An aspartate on a short helix, held by nanobody arginines in the starting model, is the most distinctive residue of this site on UPF0179 protein DRN12_01720 from Candidatus Thermoplasmatota. Each variant below is built on the best design so far, the incumbent, and compared with it. All structures, and all gains or losses in affinity, are estimated by computation and have not been measured.

Target: MALVTLIGEKLAKKNLEFIYIGPLSECRNCKLKNVCFNLKPYRRYKIANVRDKKHSCNIHEGNVIAIEVEEQPIETTIEKRHTLGSIVRVEKKNCDNIECEYYDICTNEALQKNKTYKIVKIHESIKCPKGLKLNRAEVIE

Starting nanobody: EVQLVESGGGLVQAGGSLRLSCVASGIPRLRYLLAWYRQPPGNERDWVATIYGTSPVYADSVKGRFTVSRDNAKNTLYLQMNSLEPEDTATYYCWDQGRNIWGQGTLVTVSS

Modelled complex:
Amino acid sequence: MALVTLIGEKLAKKNLEFIYIGPLSECRNCKLKNVCFNLKPYRRYKIANVRDKKHSCNIHEGNVIAIEVEEQPIETTIEKRHTLGSIVRVEKKNCDNIECEYYDICTNEALQKNKTYKIVKIHESIKCPKGLKLNRAEVIE
Amino acid sequence: EVQLVESGGGLVQAGGSLRLSCVASGIPRLRYLLAWYRQPPGNERDWVATIYGTSPVYADSVKGRFTVSRDNAKNTLYLQMNSLEPEDTATYYCWDQGRNIWGQGTLVTVSS
């Protein structure tokens, strides 16, 4: 399902992907907040279409423009025992190895506690320095 | 405070290669979505490539020629540019989406 949000003009390119971080404190009183804050924090979105309506914004140093976005699967790591299509509980890991190439997906903030996810793609085995037996994977709610 | 610094730009002949670096300081780790943009002389900044973790996405004009990567130990984002064309002439900027900060840019000039 395509959602509409606002993004800075410099970022509004079809097929560009971005992570929605959430609202900034400077935006709390902005009259556009209901459109800017309508995405889920830490989720990845792909720009499907760029509309022609522009609005001024103090944060983006220029105009923001309306875009249609598609939410992308959450990339993370799962235990190797899980299989494609399974519905499993997956939570972000408490890893302190910030130099690991998989750090961002193992500690992905998009994963919420006490939630289950459907595995929609399984990629390669990861080389975890801590010896965990994990695959890189994509999941959806 | 937090700064991004690009380097590796210069003059290169068409068909050549360059590797750009973007080093972050003032933070322990570049995180979330990072990007390369470029601004040709007299034009607007244009998107080149984005990387989240190890998953890159490229603009059509550079796909197959440019490769974005990162080295977490060095807190550095890279752009490997191969088969350069005069149309690639631009100032190249790195961008940290999470903090909305840009580097100062590094100039790449591709001569025919």
């Amino acid at each position: 399902m395509a959602l509409v949000t606002l993004i800075g003009e410099k970022l509004a390119k079809k097929n560009l992907e971005f992570i929605y971080i959430g609202p900034l404190s400077e935006c709390r009183n902005c009259k556009l907040k209901n459109v800017c804050f309508n995405l889920k924090p830490y989720r990845r979105y792909k720009i499907a279409n760029v509309r022609d309506k522009k609005h001024s914004c103090n944060i983006h140093e220029g105009n923001v423009i309306a875009i249609e976005v598609e939410e992308q699967p959450i990339e993370t790591t799962i235990e190797k025992r899980h299989t494609l299509g399974s519905i499993v509980r997956v939570e972000k890991k408490n890893c302190d190895n910030i130099e690991c190439e998989y750090y961002d997906i193992c500690t992905n903030e998009a994963l919420q506690k006490n939630k289950t996810y459907k595995i929609v793609k399984i990629h390669e085995s990861i080389k975890c320095p801590k010896g965990l037996k994990l695959n890189r994977a994509e999941v959806i709610e | 405070e937090v700064q991004l610094v690009e380097s590796g730009g210069g003059l290169v002949q068409a068909g050549g290669s360059l590797r750009l670096s973007c080093v972050a300081s003032g933070i322990p780790r570049l995180r979330y979505l990072l990007a390369w943009y470029r601004q040709p002389p007299g034009n607007e900044r244009d998107w080149v490539a984005t990387i989240y973790g190890t998953s890159p996405v490229y603009a059509d004009s550079v796909k197959g020629r440019f490769t974005v990567s990162r080295d977490n130990a060095k807190n550095t984002l890279y752009l490997q540019m191969n088969s350069l064309e005069p149309e690639d002439t631009a100032t190249y900027y790195c961008w940290d989406q999470g903090r909305n900060i840009w580097g100062q840019g590094t100039l790449v000039t591709v001569s025919s």

Numbering runs sequentially along each chain and follows no antibody scheme. All mutations are in the binder.

## Variant 1: Gln97Val

Gln97Val causes a large decrease in predicted affinity. In the starting design, this CDR3 glutamine lies against target Ile19 and forms a hydrogen bond to its backbone. Valine is shorter and has no polar group to supply that bond, which may account for the loss. The variant yields no reliable binding mode, so its contacts cannot be assigned. Gln97 is retained.

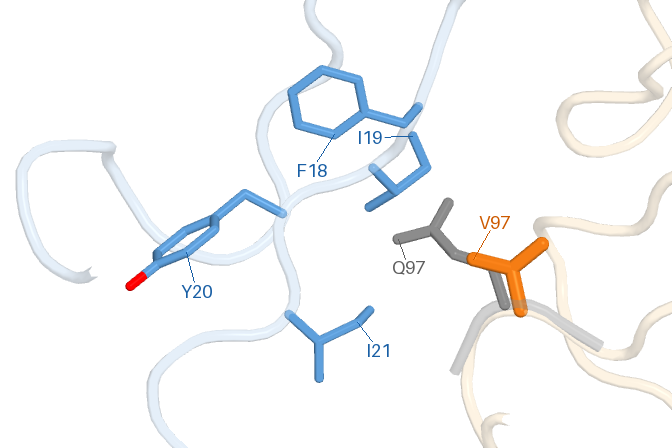
Gln97Val overlaid on the earlier design's pose, with the old side chain in gray, the new one in orange and target Phe18, Ile19, Tyr20 and Ile21 in blue. In every panel, a dashed line is a polar contact in that particular model; the text counts only contacts that most of the models share.

## Variant 2: Leu33Val

With Leu33Val, predicted binding is weaker. The CDR1 leucine rests on Glu17, Phe18 and Ile19 of a target strand, whereas the valine variant cannot be placed with confidence. Valine preserves the nonpolar character but is shorter and branches nearer the backbone, suggesting that reach or shape matters here. The starting design remains the incumbent.

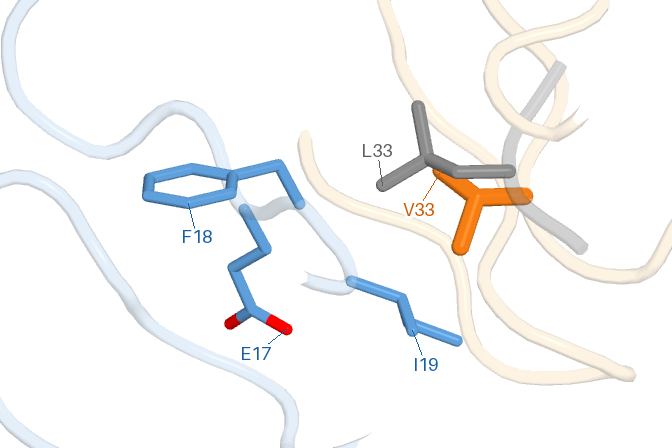
Leu33Val beside target Glu17, Phe18 and Ile19.

## Variant 3: Thr54Val + Gly98Ala

The predicted effect of Thr54Val + Gly98Ala is positive. In CDR2, Thr54 only grazes target Glu101; valine, which replaces the hydroxyl with a methyl, packs against both Glu101 and Tyr102. In CDR3, alanine turns the glycine's marginal approach to target Ile21 into a packing contact.

Both mutations add a little nonpolar surface where the partners already nearly meet. Either or both could be responsible, and the pair is carried forward in the new incumbent.

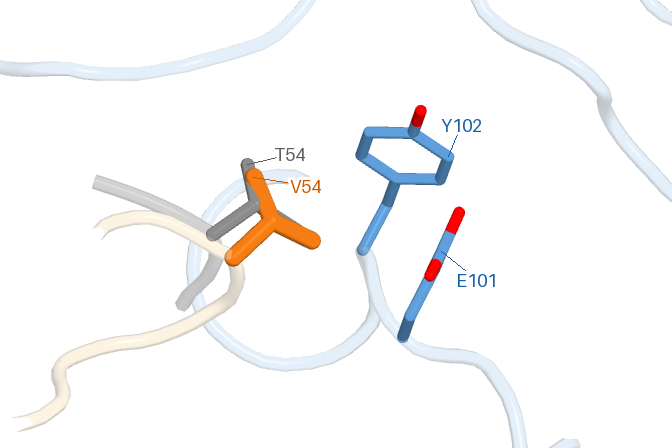
Thr54Val with target Glu101 and Tyr102.

## Variant 4: Leu33Gln + Tyr52Asp

Leu33Gln + Tyr52Asp is predicted to bind far more weakly. In the incumbent, Leu33 contacts target Phe18, and Tyr52 of CDR2 contacts the adjacent Ile19. The mutations present an amide and a carboxylate to these hydrophobic residues, and no dependable pose results. Loss of nonpolar packing along the strand is a plausible cause, although the two effects cannot be separated. Neither mutation is kept.

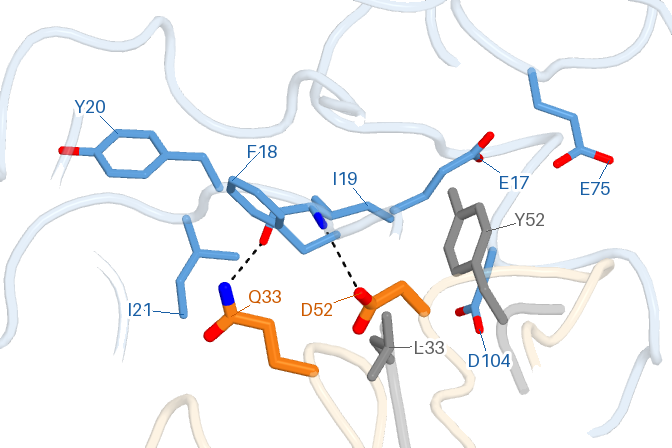
Leu33Gln + Tyr52Asp, with target residues including Glu17, Phe18, Ile19 and Glu75.

## Variant 5: Tyr32Glu

Predicted affinity decreases with Tyr32Glu. The CDR1 tyrosine packs against target Ile21 and Tyr42. Glutamate instead touches target Ile19 and Asp104, bringing like charges close together. Neighboring binder Arg31 loses its salt bridge to Asp104 and its hydrogen bonds to target Thr107.

Binder Ser55 gains a hydrogen bond to target Arg136, but this appears too little to offset the missing ring and the likely repulsion. The incumbent is unchanged.

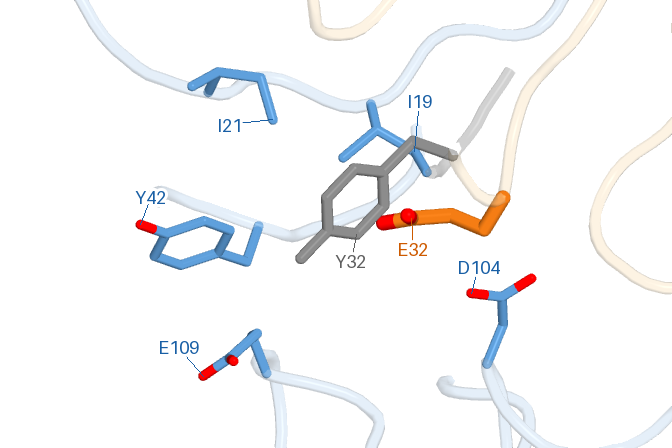
Tyr32Glu among target Ile19, Ile21, Tyr42, Asp104 and Glu109.

## Variant 6: Arg29Tyr + Tyr52Asp

Arg29Tyr + Tyr52Asp has a strongly negative predicted effect. Arg29 in CDR1 packs against target Ile98 and Tyr103, donates hydrogen bonds to the backbone of target Ile98 and Cys100, and forms a salt bridge with Asp104. Tyrosine preserves the packing and can hydrogen-bond to Asp104, but the charge pairing and backbone bonds disappear.

Binder Asp52 still touches target Ile19 and adds a salt bridge to target Arg44. The new ion pair thus does not rescue a variant that gives up both the arginine and the aromatic ring at position 52. Both mutations are discarded.

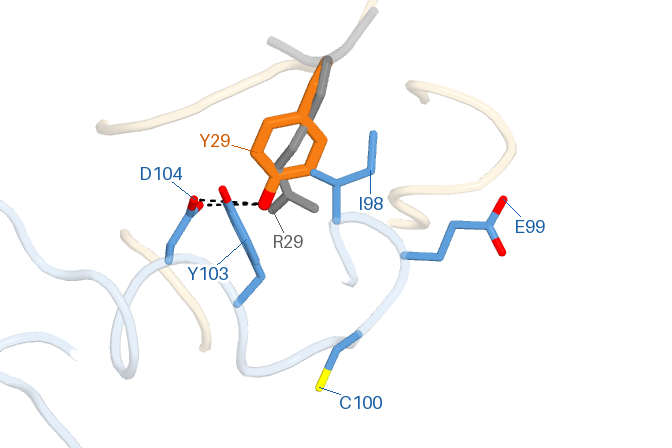
Arg29Tyr next to target Ile98, Cys100, Tyr103 and Asp104.

## Variant 7: Val54Ile + Gln97Ile

For Val54Ile + Gln97Ile, predicted binding is much weaker. Isoleucine enlarges the binder side chain facing target Glu101 and Tyr102, and at position 97 it removes the amide that bonds to the Ile19 backbone. The modelled orientation is too uncertain to define new contacts. The earlier Gln97Val result makes position 97 the likelier cause, but Val54Ile is not assessed alone. The incumbent stands.

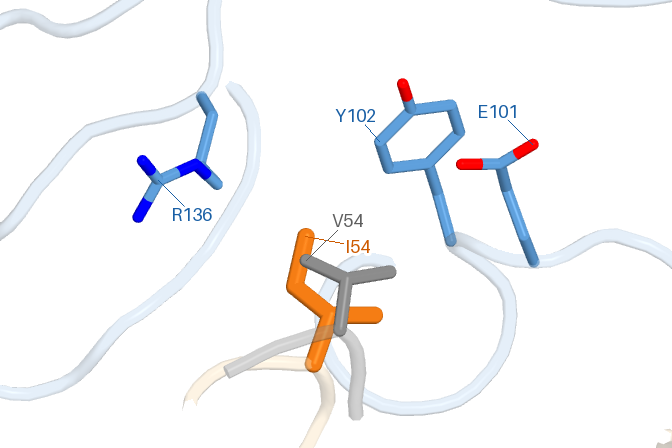
Val54Ile with target Glu101, Tyr102 and Arg136.

## Variant 8: Arg29Leu + Gln97Leu

Predicted affinity decreases sharply with Arg29Leu + Gln97Leu. Binder Arg29 and Gln97 both make side-chain hydrogen bonds to the target backbone, and the arginine also pairs with target Asp104. Leucine can do neither job, and the complex has no well-defined pose. Greasy side chains seem to be poor substitutes for these polar anchors, even with target isoleucines alongside. The pair is not adopted.

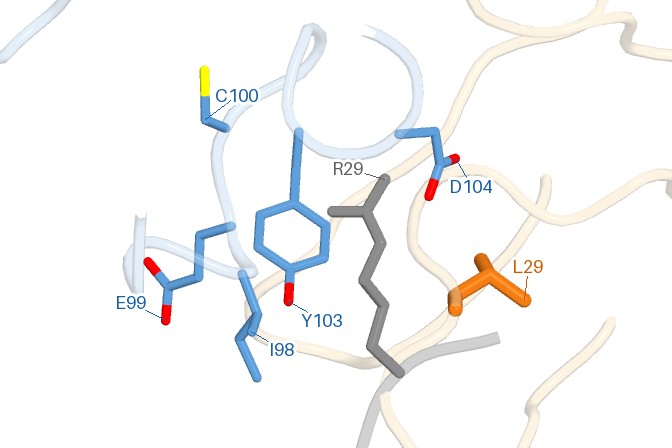
Arg29Leu superimposed on the earlier design's pose, near target Ile98, Cys100, Tyr103 and Asp104.

## Variant 9: Gln97Thr

The Gln97Thr variant is predicted to bind more weakly. The glutamine's bond to the backbone of target Ile19 is lost, and threonine makes no persistent contact with the target, although binder Ser55 picks up a hydrogen bond to target Arg136. Together with the valine result, this suggests that position 97 needs both length and a polar tip: threonine has a hydroxyl but probably cannot reach. Gln97 stays.

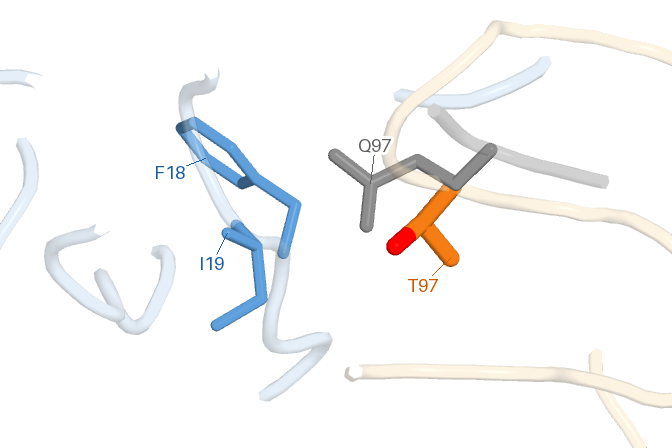
Gln97Thr facing target Phe18 and Ile19.

## Variant 10: Tyr32Asn + Ser55Leu

Tyr32Asn + Ser55Leu produces a large drop in predicted affinity. Asparagine removes the binder ring that lies against target Ile21 and Tyr42. Leucine puts nonpolar bulk in CDR2 where serine only brushes the charged target residues Glu75 and Arg136. Either could be unfavorable, and without a trustworthy pose their roles remain unresolved. Neither is carried forward.

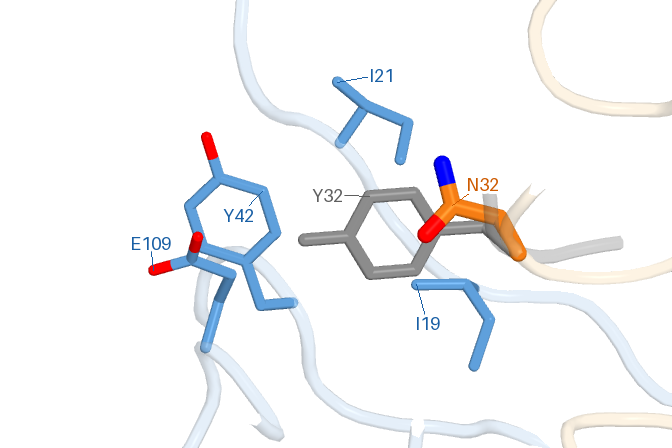
Tyr32Asn with target Ile19, Ile21, Tyr42 and Glu109.

## Variant 11: Leu30Met + Asn100Leu

With Leu30Met + Asn100Leu, predicted affinity increases. Leu30 in CDR1 has no consistent target contact, and methionine only just reaches target Asp104. In CDR3, Asn100 gives up a hydrogen bond to the backbone of target Ile59, while its replacement leucine packs against target His60. Elsewhere, binder Tyr52 gains packing with target Glu75, and binder Gln97 with target Phe18.

A backbone hydrogen bond can therefore be given up at this loop. The benefit may reflect the leucine contact or closer seating overall, and cannot be assigned to one mutation. This variant becomes the incumbent.

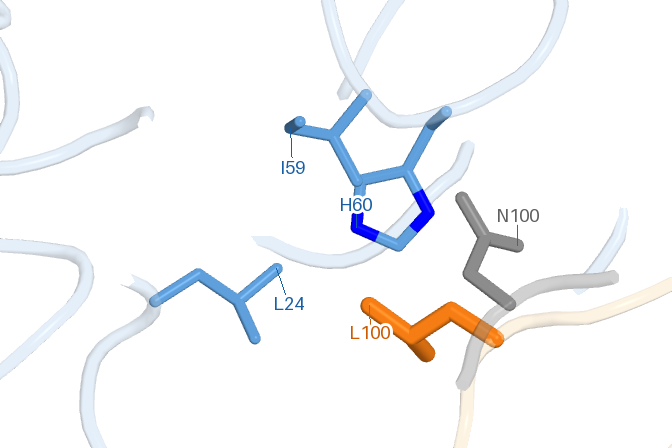
Asn100Leu beside target Leu24, Ile59 and His60.

## Variant 12: Tyr32Phe + Ala98Pro

The predicted effect of Tyr32Phe + Ala98Pro is large and negative. In the current incumbent, Tyr32 packs against target Ile19 and Tyr42, and its main chain hydrogen-bonds to target Asp104. Phenylalanine keeps the packing and adds target Glu109, but that bond is absent. Proline, like alanine, touches target Ile21.

Binder Leu33 gains contact with Ile19, yet the salt bridge from framework Arg45 to target Glu61 is lost, as is packing of binder Tyr52 with Glu75 and binder Val54 with Glu101. These scattered changes suggest a shifted fit, perhaps from the missing hydroxyl or from proline constraining CDR3. The incumbent is retained.

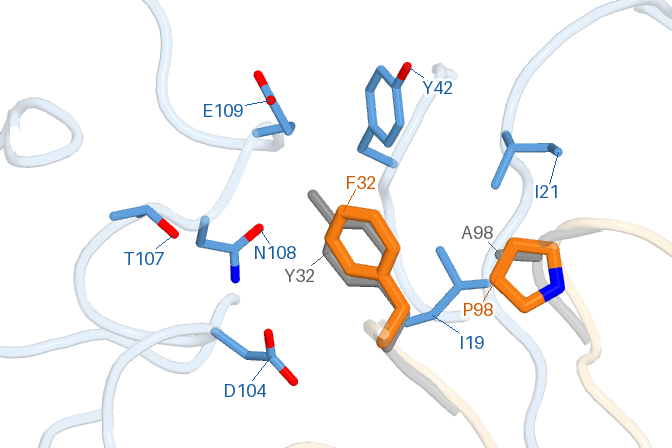
Tyr32Phe + Ala98Pro, with target residues including Ile19, Ile21, Tyr42, Asp104 and Glu109.

## Variant 13: Arg29Tyr + Tyr32Asn

Arg29Tyr + Tyr32Asn is predicted to bind much more weakly. Binder Tyr29 again keeps the packing with target Ile98 and Tyr103, but offers only a neutral hydrogen bond to Asp104 in place of the salt bridge and backbone bonds. Binder Asn32 merely skims target Ile21 and Asp104, losing the tyrosine's contacts.

Although binder Leu33 gains Ile19, binder Tyr52 separates from target Arg44 and Glu75, and framework Asn72 loses a hydrogen bond to the target Glu99 backbone. Disturbing CDR1 appears to loosen neighboring regions too. The variant is set aside.

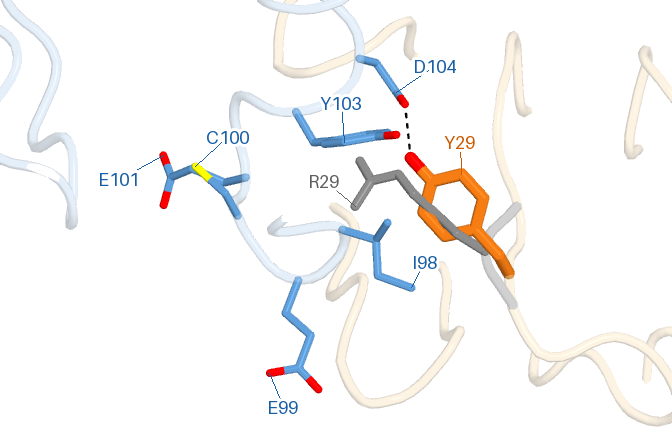
Arg29Tyr near target Ile98, Cys100, Tyr103 and Asp104.

## Variant 14: Val54Trp + Leu100Thr

Predicted binding is far weaker for Val54Trp + Leu100Thr. Tryptophan touches the same target residues as valine, namely Glu101, Tyr102 and Arg136, so its bulk brings no new partner. Threonine loses the leucine's contact with target His60. Binder Arg31, Tyr52 and Asn72 also lose interactions with target Tyr103, Glu75 and Glu99, respectively. The large ring may displace the binder while the shorter residue releases CDR3, though neither effect is isolated. Val54 and Leu100 remain.

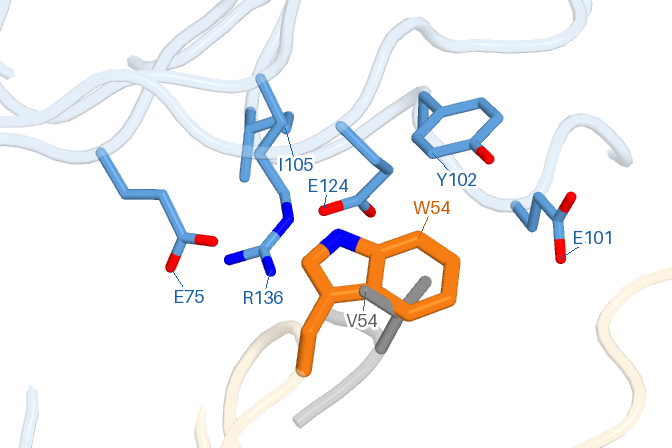
Val54Trp amid target residues including Glu101, Tyr102 and Arg136.

## Variant 15: Pro28Gln + Ser55Tyr

Pro28Gln + Ser55Tyr decreases predicted affinity. In CDR1, glutamine packs against target Ile98, which proline hardly reaches. Tyrosine replaces the serine's marginal contacts with hydrogen bonds to target Glu124 and Arg136 and packing against Arg136, while binder Val54 loses its own contact with that arginine.

These mostly added contacts do not explain the outcome. Greater loop flexibility without proline, or the cost of desolvating charged residues, might contribute. The incumbent is kept.

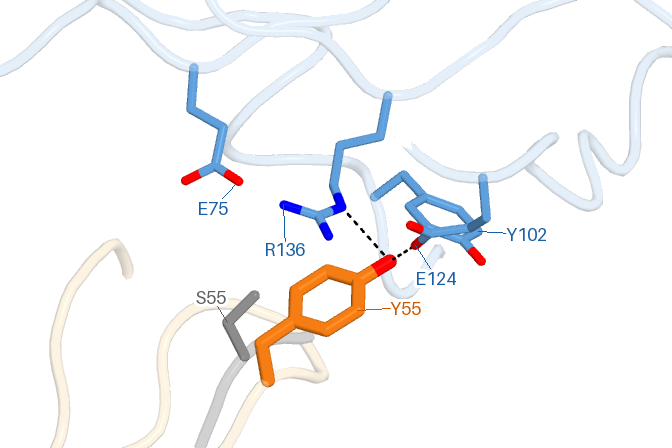
Ser55Tyr with target Glu75, Tyr102, Glu124 and Arg136.

## Variant 16: Arg31Val + Leu33His

Arg31Val + Leu33His has a markedly negative predicted effect. Binder Arg31 packs against target Tyr103, pairs with Asp104 and hydrogen-bonds to both the side chain and backbone of Thr107; valine retains only a faint contact with Asp104. Histidine extends the leucine's contact with target Phe18 to Glu17, Ile19 and Arg44, but binder Ala98 loses target Ile21.

The wider footprint at position 33 seems unable to replace the arginine's polar network, and the histidine may carry a cost of its own. Neither mutation is accepted.

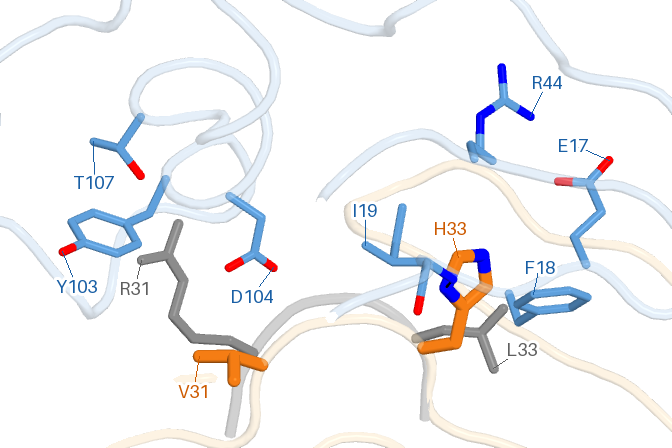
Arg31Val + Leu33His, with target residues including Phe18, Arg44, Tyr103, Asp104 and Thr107.

## Variant 17: Gly53Ala

With Gly53Ala, predicted binding is stronger. The CDR2 glycine makes no lasting target contact, whereas alanine lightly touches target Glu101 and Ile105. Binder Tyr32 also exchanges packing with target Ile19 for packing with Asp104. The direct contacts are too slight to explain the gain with certainty; the methyl may fill a small gap or stiffen the loop. The mutation is carried forward.

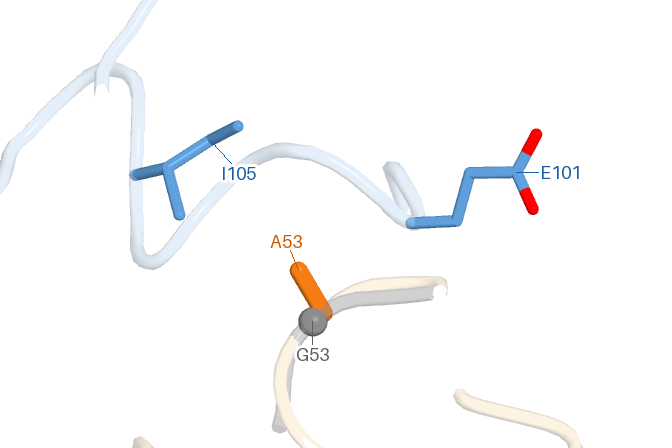
Gly53Ala beside target Glu101 and Ile105.

## Final design and site preferences

Variant 17 is the best design overall. It carries Leu30Met + Gly53Ala + Thr54Val + Gly98Ala + Asn100Leu, has a confidently modelled interface and is predicted to bind much more tightly than the starting nanobody.

Final nanobody: EVQLVESGGGLVQAGGSLRLSCVASGIPRMRYLLAWYRQPPGNERDWVATIYAVSPVYADSVKGRFTVSRDNAKNTLYLQMNSLEPEDTATYYCWDQARLIWGQGTLVTVSS

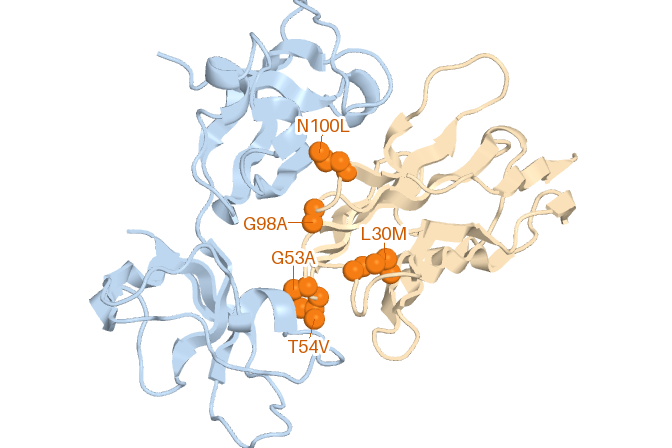
The final complex, with the target in pale blue, the binder in pale orange and side chains that differ from the start as orange spheres.

The predictions favor positive charge around target Asp104. Binder Arg29 and Arg31, supported by framework Arg70, pair with this aspartate, and the CDR1 arginines also pack against Tyr103 and hydrogen-bond to nearby target residues. Along the target stretch from Phe18 to Ile21, the models favor leucine at binder position 33, tyrosines at 32 and 52, and glutamine at 97 to reach the Ile19 backbone. The single mutations at 32, 33 and 97 support this directly, while the evidence for 29, 31 and 52 comes from combinations.

Framework contacts complete the modelled interface but are never varied. Binder Tyr37, Trp47 and Trp102, with CDR3 Trp95, cover target Lys10, Leu11, Lys13 and Leu16. Binder Arg45 and Asp46 pair with target Glu61 and Lys13, respectively, and binder Asn72 bonds to the target backbone at Glu99 and Cys100.

Around these anchors, the predictions favor modest nonpolar side chains: alanine at binder 53 near Ile105, valine at 54 against Tyr102, alanine at 98 against Ile21, and leucine at 100 against His60, introduced together with Met30. They disfavor an acidic side chain beside Asp104, a short or purely aliphatic residue at 97, and variants that remove the CDR1 arginines, introduce proline at 98 or add bulk at 54 or 55, even when new contacts appear.